Side-chain replacements in a nanobody against a RelE/ParE family toxin

The target was a type II toxin-antitoxin system RelE/ParE family toxin from a Flavobacteriales bacterium, possibly one domain of it: MLIIKPEALEEIRQAHLWYAVQQPGLGDRSREDLRACLQFVVDNPPGFAERKKPYRAALLERFPYVVWYAIEGHDVVVYRVRHEKQRPIRRFSDR

The starting binder was a nanobody of 114 residues: QVQLQESGGGLVQAGGSLRLSCAASGSTSSIAMMGWYRQAPGKQREFVAISIYGLPAYAGSVKGRFTISRDNAKNTVYLQMNSLEPEDTAVYYCNVLTDKRLYWGQGTQVTVSA

Predicted complex (target, then binder):
């Protein structure tokens, strides 16, 4: 099952809105890239390396974003979605 | 300009089920995400479930009990809520993200009695 933390959902929303206003067609391409990444992670949870154990980093193919997730039983849990040039994550969730 | 029509709320006993619906109309061609949030009295509004570009995703608190689905032809999102608990009592809000902004519905009350 795909679980998304509130912080990651807000990051996805903000990235969507940002790309939507940049230029014609960029929003569609960015959302397809994210959809493909999320679909790949759901279909193949161990497919990306644990860049910060137990968190794995899935890089989008065309856009400079990283999906940070962990495998928790039968679930893929997305903790953060961050731009590659953002500062390192200190806390993955508020828990 | 997106209008949201929610339905399906009501009173149900613990262990019961409800199905919420939210139909979007108007300028719907740029709808990317449709989902559900909820707010219990005295609490902050919290995420429940969302369809992200067609992929269903959930808050951890509802996993395995709730199922989101989307009918793209009708621009309608559904929330099937099973194994309801008194803690699920809240106003449930549909939301929709377009390329320009987030739209919210008026909310529908779900009450789960012990």

Let us begin with the site, numbering residues sequentially along each chain. The target offered a strand, M1 to I4, with D75 nearby, and two helical stretches, L9 to A20 and D28 to Q39. The binder's CDR2 paired with the strand through Y58 and reached the second helical stretch through Y53 and L55. Its CDR3 lay against the first, as did M33 of CDR1 and F47 of the framework.

Every structure and every effect on binding described here was computed, and none was measured. Each new design was made from the best so far, the working design, and compared with it.

1. We start with two replacements in the binder, A32→S and Y58→H. A32 grazed target H16 and R31, while Y58 packed on target M1 and made backbone hydrogen bonds with L2 and I4. Computed binding stayed about level, and neither replacement was kept. S32 packed on target R31 and hydrogen-bonded to H16, which also gained a backbone hydrogen bond from binder T98. H58 preserved the strand pairing but lost the packing on M1, so gains and losses may have cancelled.

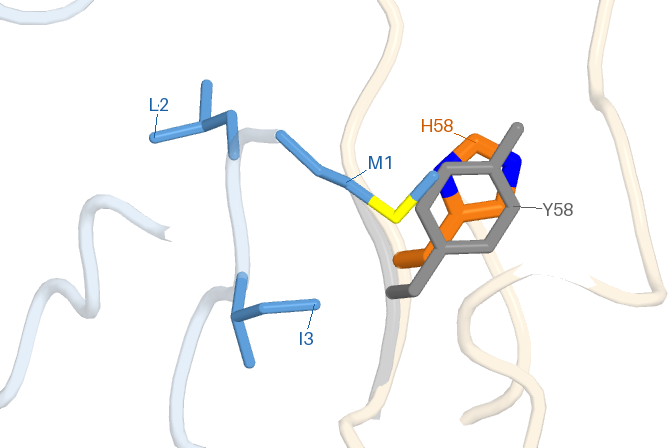
Y58→H beside target M1, L2 and I3, with the old side chain gray, the new one orange and the target's residues blue. Throughout, dashed lines are the polar contacts of just the one model drawn; the text goes by what most predictions agree on, which may be fewer bonds.

2. Next came L55→W in CDR2, where the binder's leucine packed on target L38 and Q39. By the model, this design was far less likely to bind. It could not be placed on the target with confidence, leaving no new contacts to inspect. The broad, rigid indole may not have fitted where the branched leucine sat.

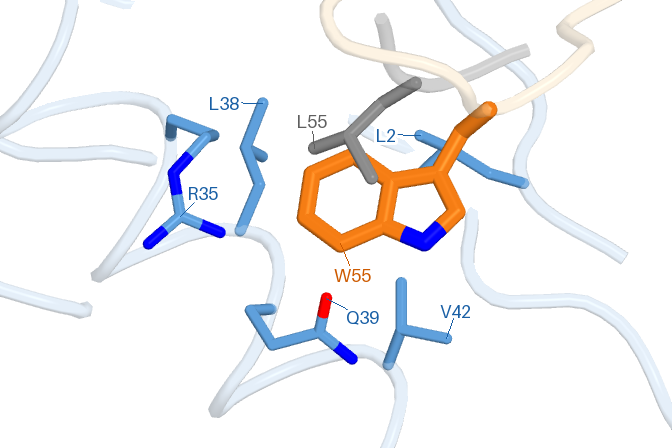
L55→W with target L2, R35, L38, Q39 and V42.

3. This design combined Y53→H and L97→V. Binder Y53 hydrogen-bonded to target H16 and packed on R31, L34 and R35, while binder L97 lay against target R13, H16 and L17. The pair scored far below the working design and gave no reliable structure. Both side chains became shorter, which could have loosened contact with both helical stretches, but their effects could not be separated.

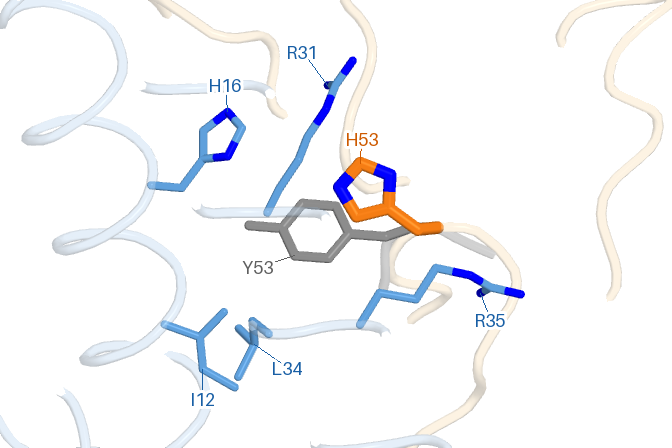
Y53→H overlaid on the working design's pose, with target I12, H16, R31, L34 and R35.

4. Now consider A57→T and A59→Y, on either side of the binder's strand-pairing residue. A57 packed on target L2 and I4, and A59 just brushed I3 and I4. The modelled interaction got much weaker, and the binder's position became uncertain. Extra bulk may have kept the two backbones from pairing, though either replacement could have been responsible.

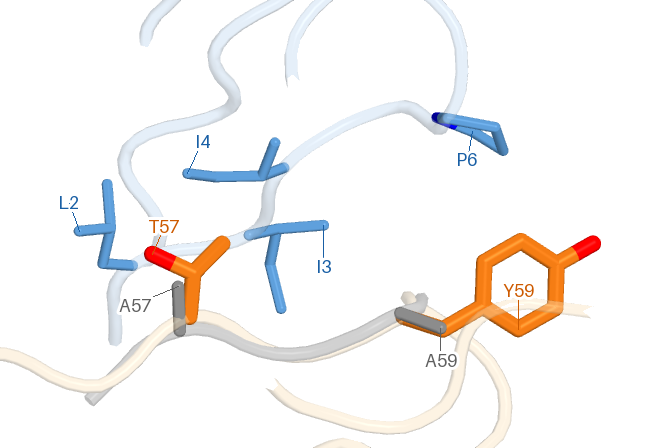
A57→T and A59→Y overlaid on the working design's pose, with target L2, I3, I4 and P6.

5. In CDR3, L97→F was tried alone, replacing the leucine that rested on target R13, H16 and L17. Computed binding went down sharply. The binder adopted a different pose, with F97 on target P6, L9 and E10. Both residues are hydrophobic, so the original spot probably cared about shape as well, and accommodated the flat ring poorly.

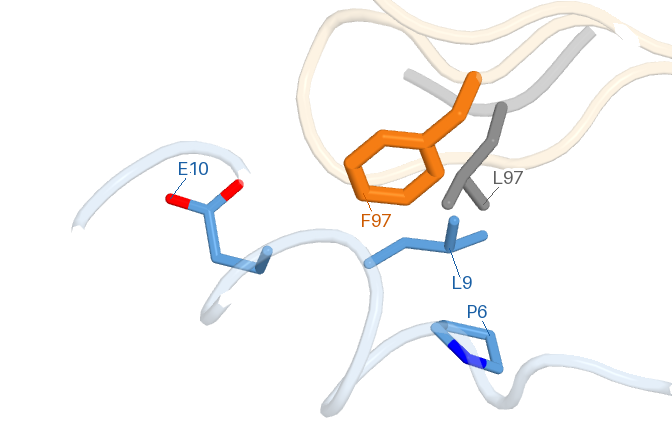
L97→F with target P6, L9 and E10, the old binder laid onto this design's pose.

6. With L55→Y we return to the binder leucine that packed on target L38 and Q39. The design was predicted to bind far more weakly, and no trustworthy arrangement emerged. Tyrosine is smaller than tryptophan and carries a hydroxyl, but its ring apparently could not stand in for leucine either.

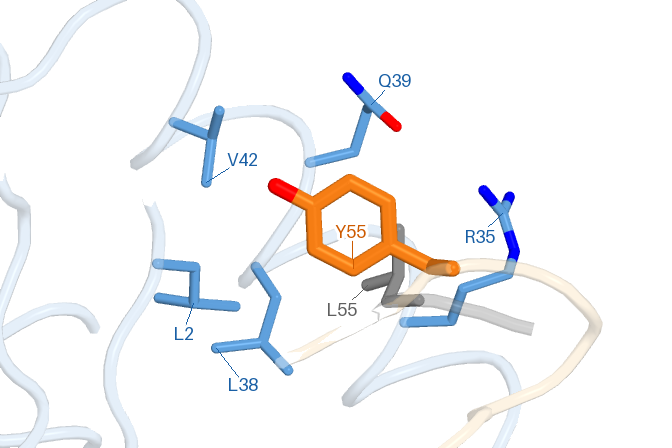
L55→Y among target L2, R35, L38, Q39 and V42.

7. L55→P put a proline in place of that same contact with target L38 and Q39. It scored far below the working design, without a convincing complex. Proline has less reach than leucine and restricts the backbone, so it could have cost both packing and the shape of CDR2.

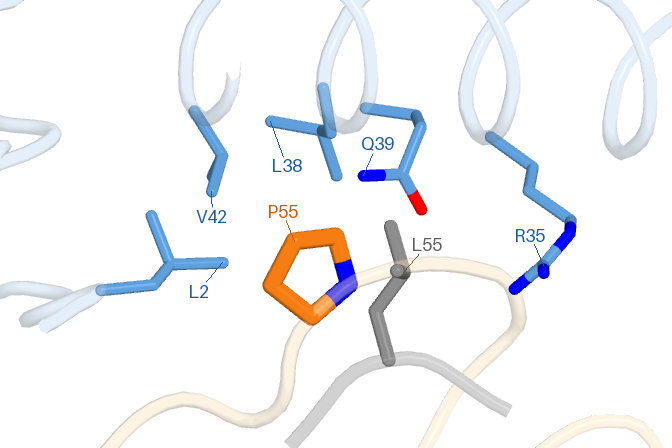
L55→P overlaid on the working design's pose, with target L2, R35, L38, Q39 and V42.

8. L55→A trimmed the side chain facing target L38 and Q39 to a methyl group. The modelled interaction became far weaker, and the binder found no dependable placement. Alanine is unlikely to clash with anything, so this suggested that the leucine's own packing was needed.

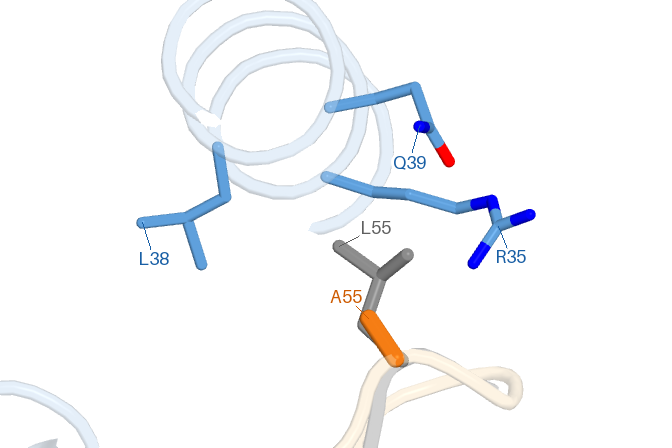
L55→A overlaid on the working design's pose, with target R35, L38 and Q39.

9. L55→S offered target L38 and Q39 a small polar residue instead of leucine. The model judged binding much less likely and again could not settle on a pose. A hydroxyl might in principle bond to the glutamine, but it cannot cover a hydrophobic patch. Taken together, the replacements here pointed to a need for leucine's size, shape and nonpolar character.

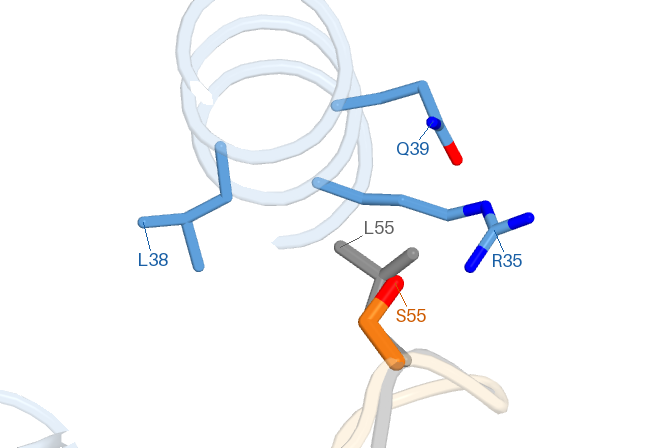
L55→S overlaid on the working design's pose, with target R35, L38 and Q39.

10. Elsewhere in CDR2, I52→F replaced a residue that only skimmed target I4, I12, R35 and L38. Computed binding went down, and the starting sequence remained the working design. F52 did pack on target I4, I12 and L38, while its binder neighbour Y53 lost a hydrogen bond to H16 and contact with L34. The ring may have made room for itself by shifting the loop, so closer packing at one position did not mean a better design.

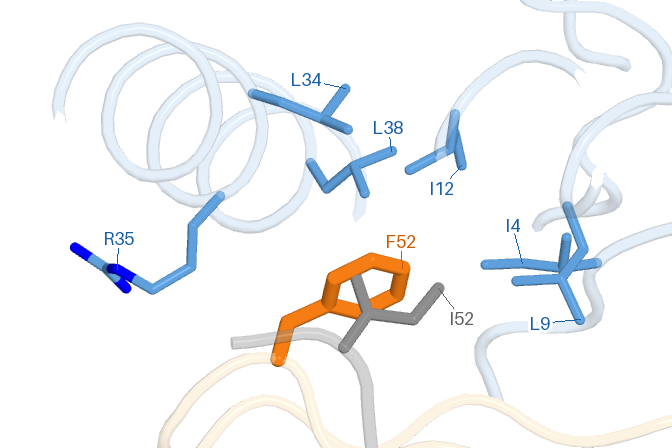
I52→F with target I4, L9, I12, L34, R35 and L38.

11. The next design paired Y58→F with K100→M. Binder Y58 packed on target M1 and paired with L2 and I4, whereas binder K100 lightly touched target L17. This design was predicted to bind more tightly and became the working design. Both new residues made the same contacts as the old ones. Elsewhere, binder A32 gained a backbone hydrogen bond to target R31, and binder Y37 and N95 engaged target R13, by packing and a hydrogen bond respectively. Binder Y53 lost target H16 and L34, as in design 10, so that loss alone hardly explained the earlier result. Removing a positive charge near an arginine-rich face may have helped, but neither replacement was tested alone.

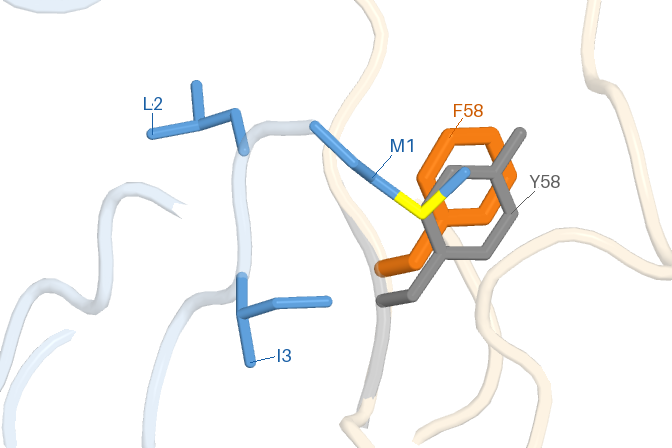
Y58→F beside target M1, L2 and I3.

12. On that background came I52→L and Y53→K. Binder I52 was in slight contact with target I4, I12, R35 and L38. Binder Y53 now packed on target R31, E32 and R35, with a backbone hydrogen bond to R35. Computed binding fell steeply, and no credible complex was found. A lysine could have been repelled by the two arginines, although the altered branching at 52 might also have mattered.

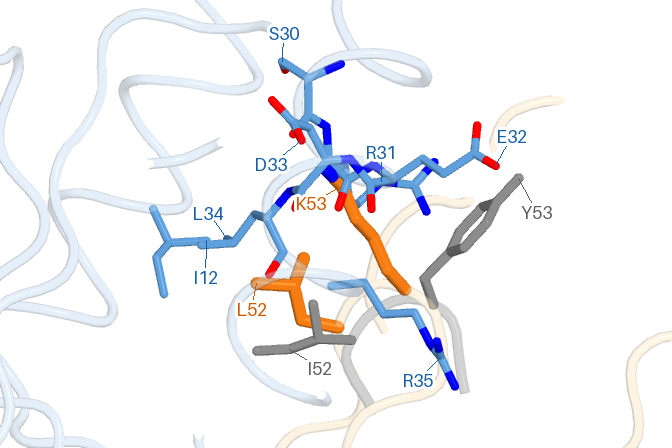
Y53→K and I52→L overlaid on the working design's pose, with target I12 and S30 through R35.

13. Back in CDR3, L102→D replaced a leucine that packed on target R13. The modelled interaction got stronger, and the replacement was carried forward. D102 formed a salt bridge with that arginine, while binder Y37 lost its contacts with it. Leucine could offer only nonpolar contact, and a carboxylate that answered the positive charge was probably the better partner.

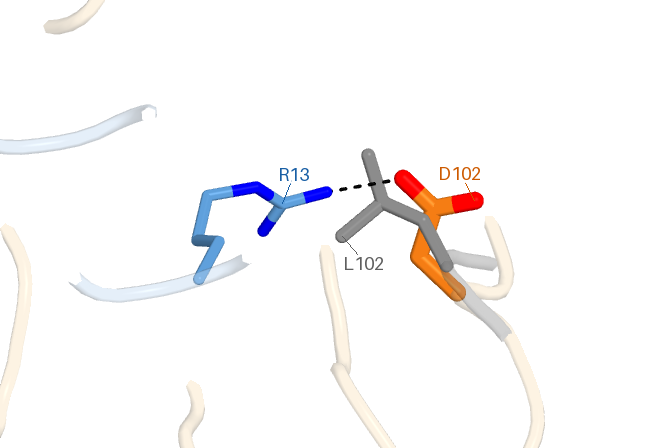
L102→D facing target R13.

14. I52→Y and L97→W were then tried together. Binder I52 sat loosely by target I4, R31, R35 and L38, and binder L97 packed on target R13, H16 and L17. The design scored below the working design and was set aside. Y52 packed on target I12, R31, L34 and R35 and hydrogen-bonded to the R31 backbone. W97 lay on target L9, I12 and R13, away from H16 and L17. Meanwhile, binder A32 lost target H16 and R31, and binder M33 lost I12. The rings seemed to displace useful contacts, consistent with designs 5 and 10.

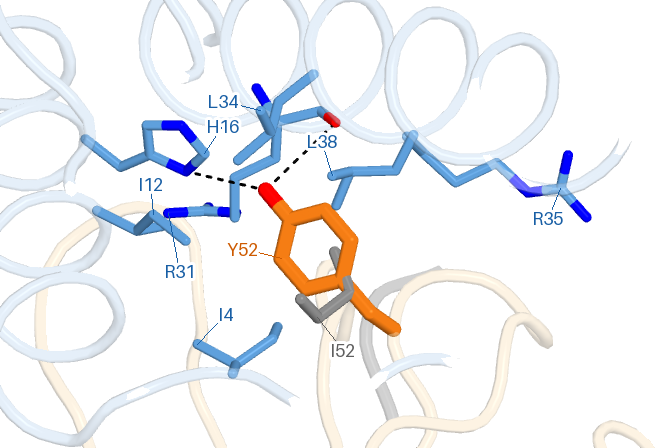
I52→Y with target I4, I12, H16, R31, L34, R35 and L38.

15. D102→E lengthened the binder's salt-bridge partner for target R13 by one methylene. Predicted binding was essentially unchanged, so aspartate stayed. E102 kept the salt bridge, though binder M33 lost its packing on target I12. The negative charge appeared to matter more than the exact reach.

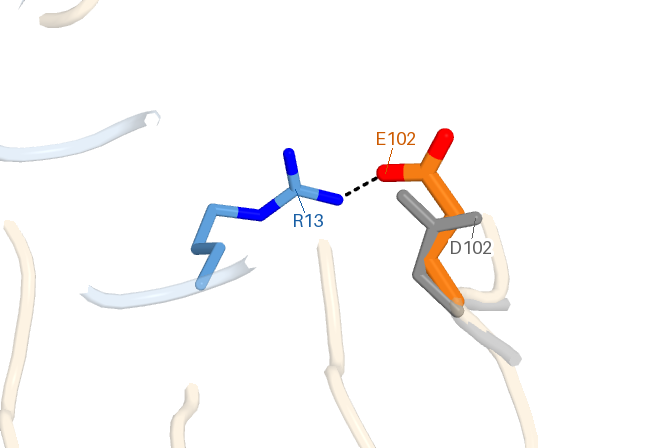
D102→E facing target R13.

16. Y53→F removed the hydroxyl from the binder ring lying on target R31, E32 and R35. It scored about the same as the working design and was not adopted. F53 retained that packing and the backbone hydrogen bond to R35, while binder K63 lost packing on target D75. The hydroxyl seemed to contribute little in this pose.

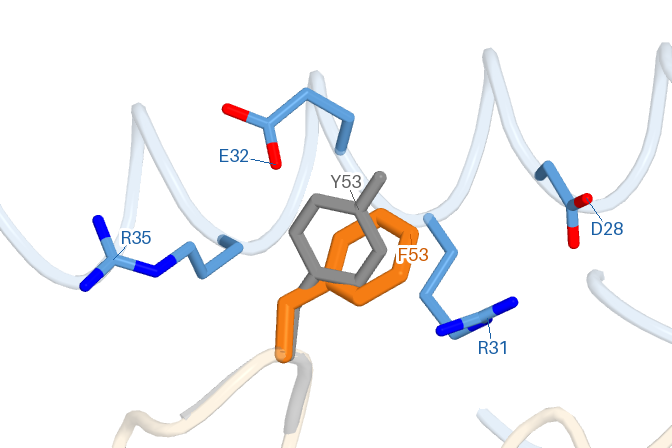
Y53→F with target D28, R31, E32 and R35.

17. Here Y53→F was joined by F58→Y. Binder Y53 lay on target R31, E32 and R35, and binder F58 packed on target M1 and paired with L2 and I4. By the model, binding was about as likely as before, and the working design stood. F53 kept its packing without the backbone hydrogen bond, and Y58 kept all the contacts of F58. Read alongside design 16, this suggested that either ring served at 58.

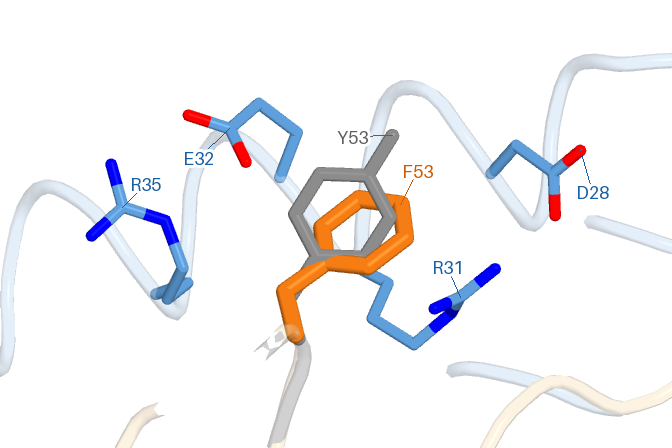
Y53→F in the paired design, with target D28, R31, E32 and R35.

18. Y53→N put a small amide in place of the binder ring that packed on target R31, E32 and R35. Computed binding went up, and the replacement was kept. N53 hydrogen-bonded to target R31 and E32 and still packed on R31 and R35. An amide can both accept and donate hydrogen bonds, which probably suited neighbouring positive and negative residues better than either ring did.

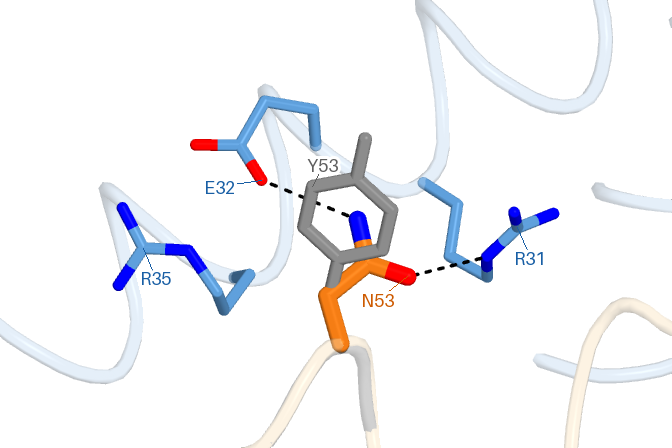
Y53→N with target R31, E32 and R35.

Design 18 was the best overall. It carried Y53→N, Y58→F, K100→M and L102→D, had a confidently modelled interface, and was predicted to bind far more tightly than the starting nanobody.

Its sequence was: QVQLQESGGGLVQAGGSLRLSCAASGSTSSIAMMGWYRQAPGKQREFVAISINGLPAFAGSVKGRFTISRDNAKNTVYLQMNSLEPEDTAVYYCNVLTDMRDYWGQGTQVTVSA

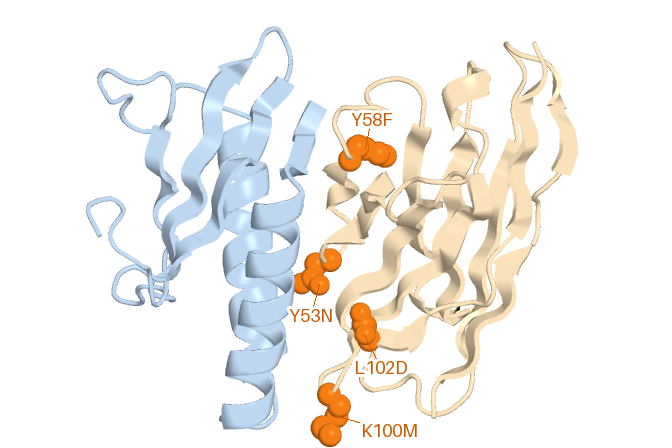
The whole final complex, with the target pale blue, the binder pale orange and the side chains that differ from the start as orange spheres.

So what did this target want? The predictions favored leucine at binder position 55, against target L2, R35, L38 and Q39, and at 97, against R13, H16 and L17. They favored keeping the backbone pairing with target L2 and I4, with phenylalanine or tyrosine at binder 58 covering M1 and alanines retained on either side. At the charged patches they favored polar partners: aspartate or glutamate at binder 102 for target R13, and asparagine at 53 for R31 and E32. Methionine at binder 100 belonged to an improved design, though its own share was unresolved.

Other contacts were present in the final model but never tested by replacement. Binder M33 packed on target I12, binder F47 and I50 on target L9, binder K63 paired with target D75, and binder N95 and D99 hydrogen-bonded to target R13 and H16 respectively.

The predictions argued against aromatic rings at binder 52, 55 and 97, and against proline or a small residue at 55. Extra bulk at 57 and 59, histidine or lysine at 53, leucine at 52 and valine at 97 also deserve caution, although each was seen only in a pair.